# Designing a minibinder against FimE

A tyrosine flanked by arginines sits on a helix of FimE, the type 1 fimbriae regulatory protein of Escherichia coli and the target of this 85-residue minibinder.

Target sequence: MSKRRYLTGKEVQAMMQAVCYGATGARDYCLILLAYRHGMRISELLDLHYQDLDLNEGRINIRRLKNGFSTVHPLRFDEREAVERWTQERANWKGADRTDAIFISRRGSRLSRQQAYRIIRDAGIEAGTVTQTHPHMLRHACGYELAERGADTRLIQDYLGHRNIRHTVRYTASNAARFAGLWERNNLINEKLKREEV

Starting binder: MTELEKIIAEINDILPGLSLKAVEDNGKRYVDIEYQGESVRVFEEDFLELLRENGVDELDDAEQVMDVIFDNLGKLDELAEKAKQ

The predicted pose of the binder on its target:
Amino acid sequence: MSKRRYLTGKEVQAMMQAVCYGATGARDYCLILLAYRHGMRISELLDLHYQDLDLNEGRINIRRLKNGFSTVHPLRFDEREAVERWTQERANWKGADRTDAIFISRRGSRLSRQQAYRIIRDAGIEAGTVTQTHPHMLRHACGYELAERGADTRLIQDYLGHRNIRHTVRYTASNAARFAGLWERNNLINEKLKREEV
Amino acid sequence: MTELEKIIAEINDILPGLSLKAVEDNGKRYVDIEYQGESVRVFEEDFLELLRENGVDELDDAEQVMDVIFDNLGKLDELAEKAKQ
Repeated sequence: MSKRRYLTGKEVQAMMQAVCYGATGARDYCLILLAYRHGMRISELLDLHYQDLDLNEGRINIRRLKNGFSTVHPLRFDEREAVERWTQERANWKGADRTDAIFISRRGSRLSRQQAYRIIRDAGIEAGTVTQTHPHMLRHACGYELAERGADTRLIQDYLGHRNIRHTVRYTASNAARFAGLWERNNLINEKLKREEV
Repeated sequence: MTELEKIIAEINDILPGLSLKAVEDNGKRYVDIEYQGESVRVFEEDFLELLRENGVDELDDAEQVMDVIFDNLGKLDELAEKAKQ
């Protein structure tokens, strides 16, 4: 069980590119991007409303399930752009004003869990990833990417809203990138000293 | 059907690549978990305790149960080794 393949950032990018040209591409691109960038559970993502987004200040409020802690995350420029593109298209969908949920079906109702699972599965197939991709693989990919970028266990735990620290230790313990610079720090100092001597 | 069997059926419907079964064998109760071609068997009581340790006190939300499973794949391997003893 513990040796399961996870999605890489490149595979997630390929999934987003696979959906972006489709009839629902702006929605599906935004869905996958936010799920990955914030490690959102699918129910949390589908419960995202306009009031949870502050595009002017670049913030997203993630209301976590009862077994986690709600968090407020920054929205990066590419995420704000994706949300703006989707919400501009969303305004033109029939029935869109019936709900403040960000993610809706083409009929204007809140996007169902089954529809979201299908979107993510089909994106993975088109991108050539694992046989069946599902929302929790995007959440795992978020944790692995943050660990690869050097975030410590506690920071990842807080970002993902984990109640149990053991989940986060899995990401940090298995991420070889955490060790990549360990023996090279003296080299960086030495290279800086060489430049200053010249 | 027990509450555990009901939630298992919902999970199996949501994500066909994850399969759970409640099993009784020689008077002991287990949960069999299959994912991506690998299977483990854990004591039912240990599975339920894992859920509680992760804040799932009620078996009324399949996504919460699935989250605990995917967040704890290594712990499930440990519990499976315990169940073989």

All structures and binding effects here are computed estimates that await experimental testing.

Initially, the binder's loop after helix 1 meets FimE Arg113, Tyr117 and His134, while its helix 3 reaches FimE Arg41, Ile42, Ser43 and His136. Each candidate is compared with its parent, the best design so far. Mutated residues belong to the binder, and their contact partners to FimE.

1. The first candidate has aspartate in place of Asn26, valine in place of Ala62 and serine in place of Asp71. Asn26 has no stable contact, Ala62 grazes Arg113, and Asp71 hydrogen-bonds to His136. The result is a predicted loss. Ser71 hardly reaches His136, so the missing hydrogen bond may contribute, although no mutation is isolated.

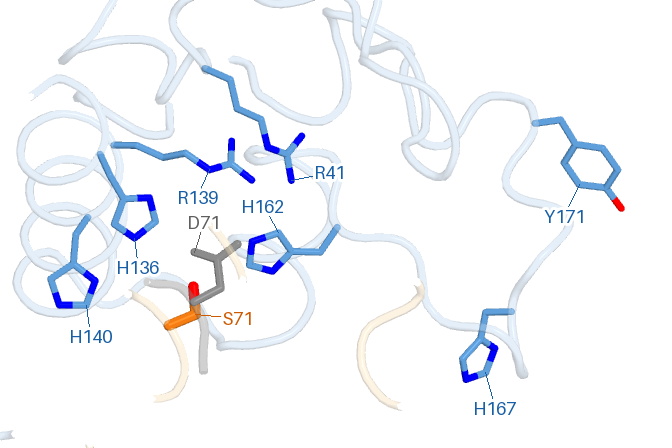
Serine (orange, new) in place of Asp71 (gray, old), with FimE residues in blue, including His136 and His140. Throughout, dashed lines are the polar contacts of just the one model drawn; the description keeps to bonds found in a majority of the models.

2. Tyrosine goes in place of Met66, a helix 3 residue resting against Tyr117. This candidate is far inferior by the score. No reliable binding arrangement emerges, perhaps because a rigid ring cannot fit where flexible methionine does.

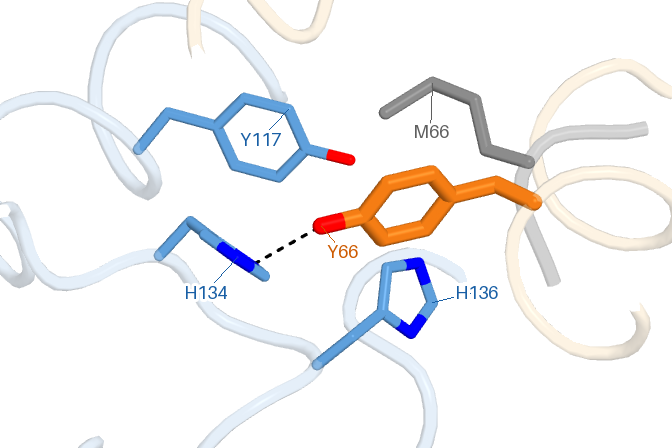
Tyrosine in place of Met66, with FimE Tyr117, His134 and His136.

3. The loop takes proline in place of Leu15 and serine in place of Pro16, and helix 3 takes glutamate in place of Gln64. Leu15 lies against His134, Pro16 skims Gln132, and Gln64 brushes Leu65, Lys66 and Asn67. A predicted gain makes this the parent. Pro15 and Ser16 both meet Tyr117, and Pro15 also touches Gln114 and hydrogen-bonds through its backbone to Gln132. Glu64 forms a salt bridge with Lys66 and a hydrogen bond with Asn67. Loop fit, charge pairing or both could be responsible.

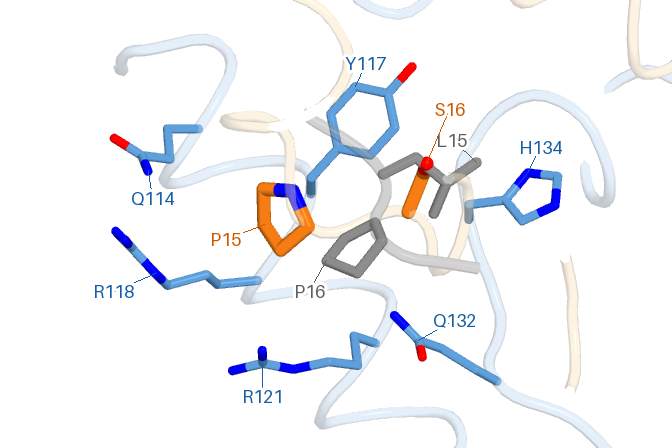
Proline in place of Leu15 and serine in place of Pro16, with FimE Gln114, Tyr117 and Gln132.

4. Leucine in place of Ile14 accompanies phenylalanine in place of Pro15 and proline in place of Ser16. All three outgoing residues touch Tyr117, and Pro15 bonds to Gln132. By the score, the candidate is inferior. Leu14 adds Gln114 and Phe15 meets Tyr117 and His134, but the Gln132 bond and position 16's contact disappear, plausibly loosening the loop.

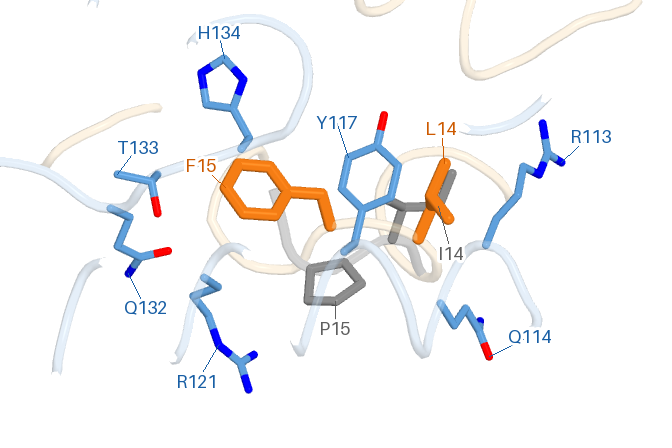
Phenylalanine in place of Pro15 and leucine in place of Ile14, with FimE Arg113, Tyr117 and His134.

5. This candidate combines leucine in place of Ile14, aspartate in place of Asn26, lysine in place of Glu34 and glutamate in place of Gly74. Ile14 contacts Arg113 and Tyr117, Asn26 has no lasting partner, and Glu34 and Gly74 graze Met1 and Ser2, respectively. It is superior by the score, and all four mutations carry forward. Leu14 additionally reaches Gln114, and Glu74 settles against Ser2. Either contact might help, but their effects cannot be separated.

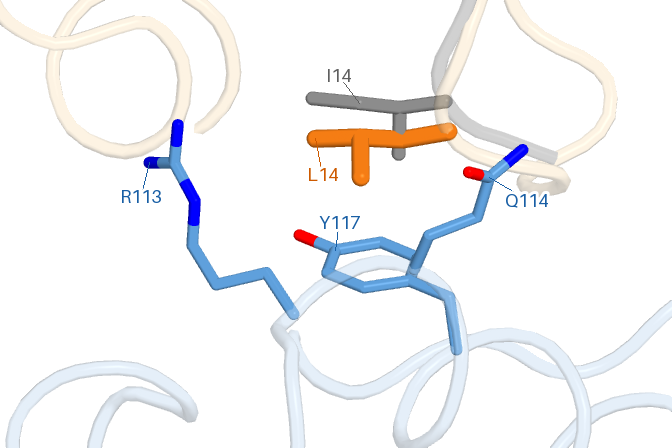
Leucine in place of Ile14, with FimE Arg113, Gln114 and Tyr117.

6. Valine stands alone in place of Ala62, which just reaches Arg113 from helix 3. A slight predicted gain follows, giving a new parent. The larger side chain presses against Arg113, probably offsetting losses that include binder Glu10's salt bridge to that arginine.

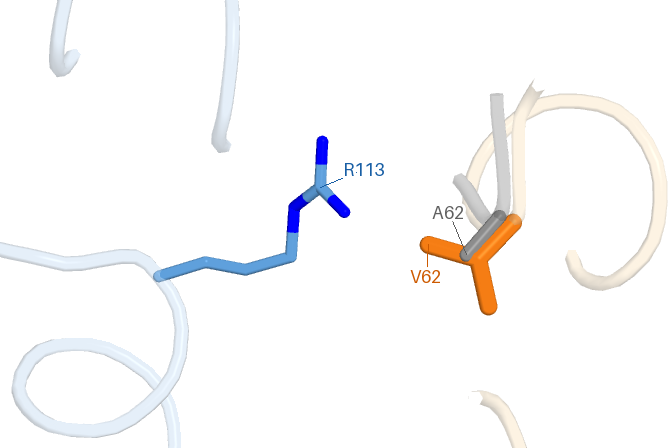
Valine in place of Ala62, with FimE Arg113.

7. The mutations are threonine in place of Ser16, serine in place of Gly17, glutamine in place of Asp67 and tryptophan in place of Leu73. Ser16 contacts Tyr117 and His134, Gly17 brushes Gln132, Asp67 pairs with Arg41 and touches His136, and Leu73 meets Arg4. The predicted loss is large. Trp73 adds a hydrogen bond to Ser2, but the binder shifts and neutral Gln67 lacks the Arg41 salt bridge, one possible cause among several.

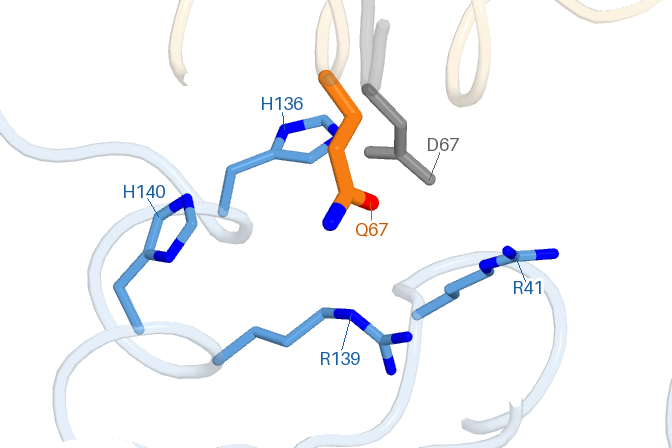
Glutamine in place of Asp67, with FimE Arg41 and His136.

8. Isoleucine goes in place of Leu14, leucine in place of Pro15 and aspartate in place of Glu63. Leu14 touches Arg113 and Tyr117, Pro15 lies against Tyr117, Arg118 and Arg121, and Glu63 hydrogen-bonds to Ile42 and Ser43. The candidate proves far inferior by the score. Ile14 keeps both partners, Leu15 loses Tyr117, and the shorter Asp63 turns to a salt bridge with Arg113. Either rearrangement could be costly.

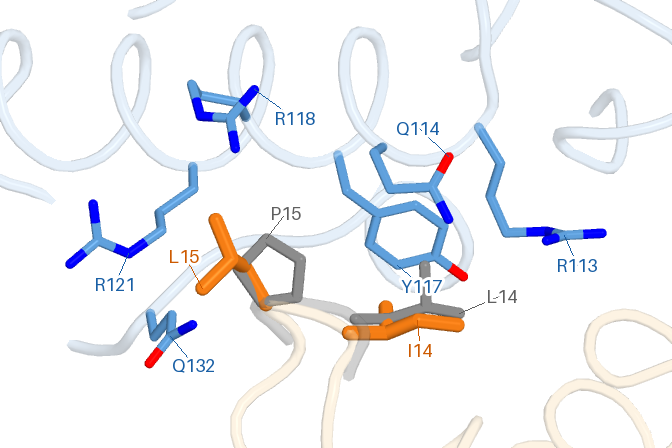
Leucine in place of Pro15 and isoleucine in place of Leu14, with FimE Tyr117, Arg118 and Arg121.

9. Glutamine in place of Asp13 and leucine in place of Ser16 join glutamine in place of Phe70 and lysine in place of Asp71. Asp13's backbone bonds to Gln114, Ser16 meets Tyr117 and His134, Phe70 covers His134 and His136, and Asp71 engages His136 and His167. A large predicted loss results. The binder cannot be placed with confidence, so contacts offer no explanation, though removing an aromatic ring and reversing a charge near a basic surface are plausible causes.

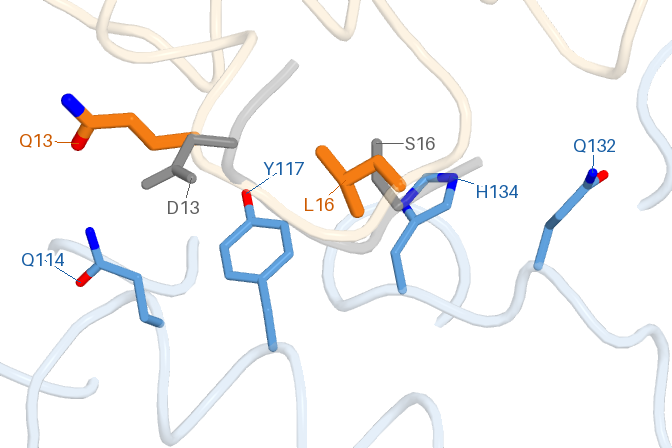
Leucine in place of Ser16 and glutamine in place of Asp13, with FimE Gln114, Tyr117 and His134.

10. This candidate has threonine in place of Leu14, methionine in place of Pro15 and aspartate in place of Glu63. The parent's two loop residues share Tyr117, while Glu63 contacts Arg41, Ile42 and Ser43. By the score, the candidate is greatly inferior. The binder moves, Met15 meets Tyr117 and His134 without bonding to Gln132, and Asp63 engages Ser43 and Arg113. Losing proline's backbone restraint may reshape the loop.

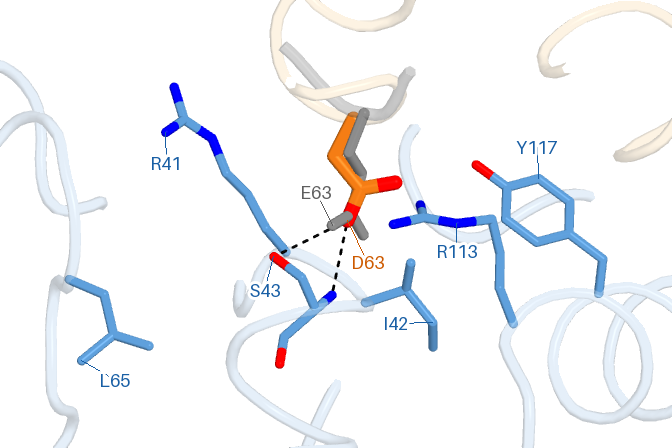
Aspartate in place of Glu63, with FimE Ile42, Ser43 and Arg113.

11. The sole mutation is phenylalanine in place of Leu14, which rests on Arg113 and Tyr117. It brings a predicted loss. The ring keeps both partners and adds Gln114, yet binder Asp13 loses its bond to Gln114 and binder Val62 leaves Arg113. The extra bulk seems to displace its neighbours.

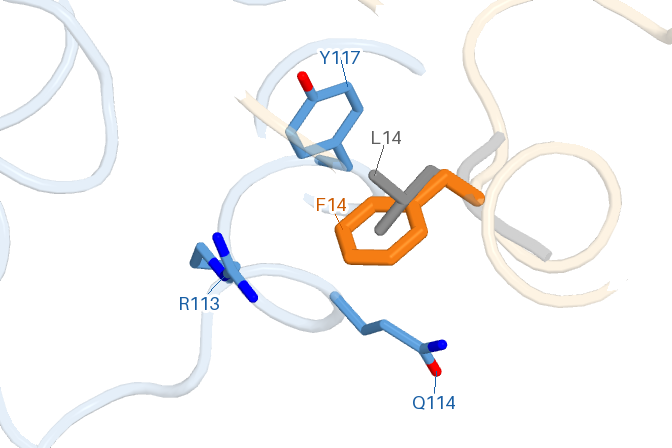
Phenylalanine in place of Leu14, with FimE Arg113, Gln114 and Tyr117.

12. Phenylalanine appears alone in place of Pro15, which contacts Tyr117, Arg118 and Arg121 and bonds to Gln132. This candidate is far inferior by the score. Phe15 lies against Tyr117, Gln132 and His134, but the backbone bond is gone, the binder shifts, and its Ser16 loses both partners. Compact proline apparently positions the surrounding loop.

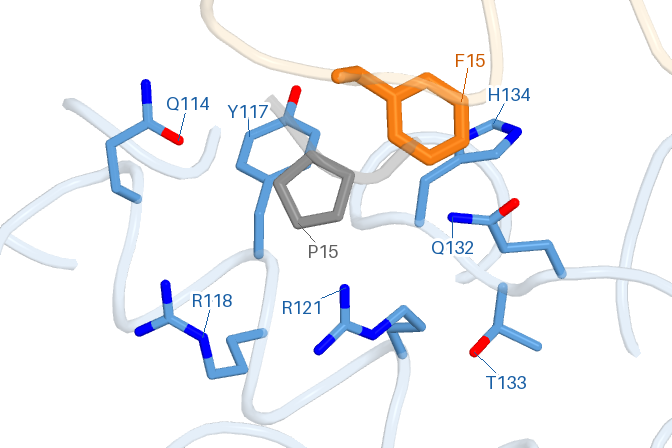
Phenylalanine in place of Pro15, with FimE Tyr117, Arg121, Gln132 and His134.

13. Phenylalanine in place of Leu14 comes with isoleucine in place of Val42, tyrosine in place of Phe43 and aspartate in place of Glu63. Leu14 meets Arg113 and Tyr117, the two strand residues lack stable contacts, and Glu63 bonds to FimE Ile42 and Ser43. The outcome is a large predicted loss. Phe14 adds Gln114, while Asp63 pairs with Arg113 and keeps a bond to FimE Ser43 but none to the target backbone. Phe14, unfavorable alone, probably explains part of the loss.

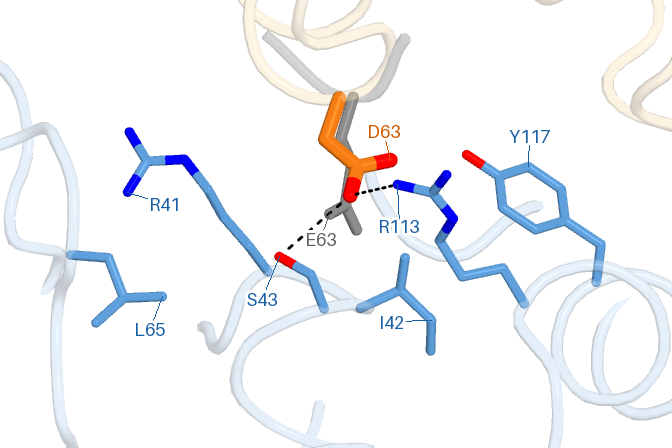
Aspartate in place of Glu63, with FimE Arg41, Ile42, Ser43 and Arg113.

14. Asparagine in place of Asp26 and lysine in place of Arg52 accompany aspartate in place of Glu63. Of the three, only Glu63 consistently touches FimE, at Arg41, Ile42 and Ser43. The score is essentially unchanged, and the parent stays. Asp63 touches Ser43 and forms a salt bridge with Arg113, which may compensate for the lost hydrogen bonds. This suggests that the earlier losses involving Asp63 depend largely on the accompanying mutations.

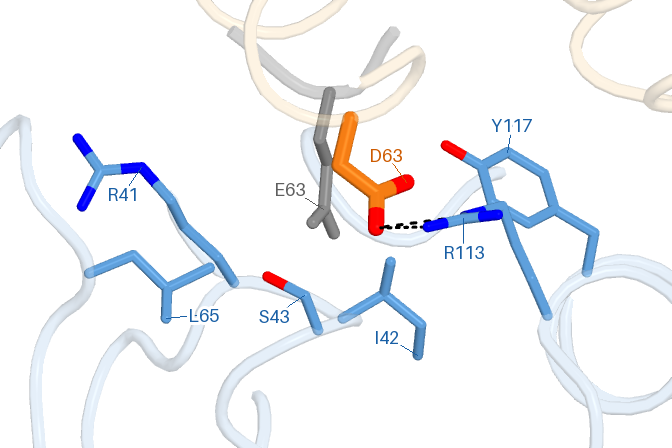
Aspartate in place of Glu63, with FimE Arg41, Ser43 and Arg113.

15. Histidine goes in place of Leu14, serine in place of Asp67 and leucine in place of Asp77. Leu14 contacts Arg113 and Tyr117, while the aspartates form salt bridges with Arg41 and Arg4, respectively. The predicted loss is large. No dependable complex is modelled; removing two acids that face arginines is a likely contributor, though histidine may also matter.

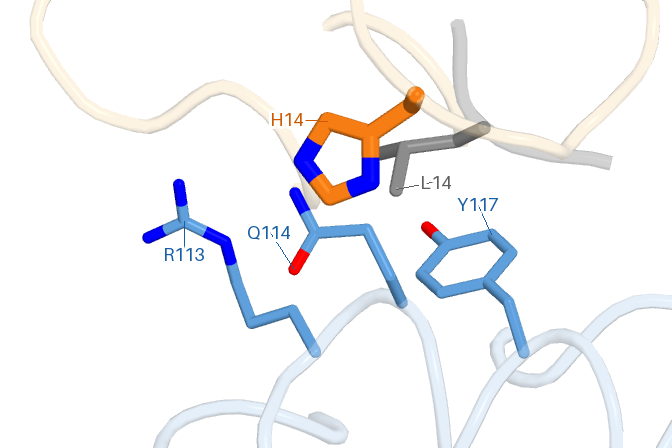
Histidine in place of Leu14, with FimE Arg113, Gln114 and Tyr117.

The best design is candidate 6, far superior to the start by the score and with a confidently predicted interface. It carries Leu14, Pro15, Ser16, Asp26, Lys34, Val62, Glu64 and Glu74.

Final binder: MTELEKIIAEINDLPSGLSLKAVEDDGKRYVDIKYQGESVRVFEEDFLELLRENGVDELDDVEEVMDVIFDNLEKLDELAEKAKQ

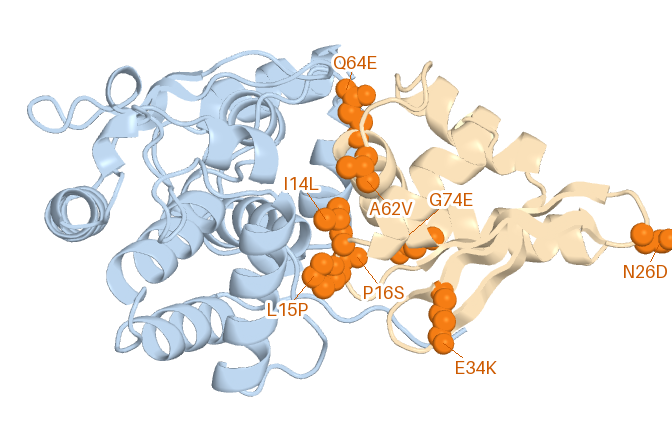
The final complex, with FimE pale blue, the binder pale orange and side chains that differ from the start as orange spheres.

The predictions favor a compact binder loop around FimE Tyr117, with leucine at 14, proline at 15 and serine at 16. On binder helix 3, they favor valine at 62 against FimE Arg113 and flexible methionine at 66. The best design also keeps aromatic Phe70 against FimE His134 and His136, and acids at 63, 67, 71 and 77 facing hydrogen-bond donors and arginines, although these positions are changed only in combinations. At 63, aspartate appears able to stand in for glutamate. The predictions argue against aromatic bulk at binder positions 14, 15 and 66 and, less conclusively, against stripping acids from helix 3.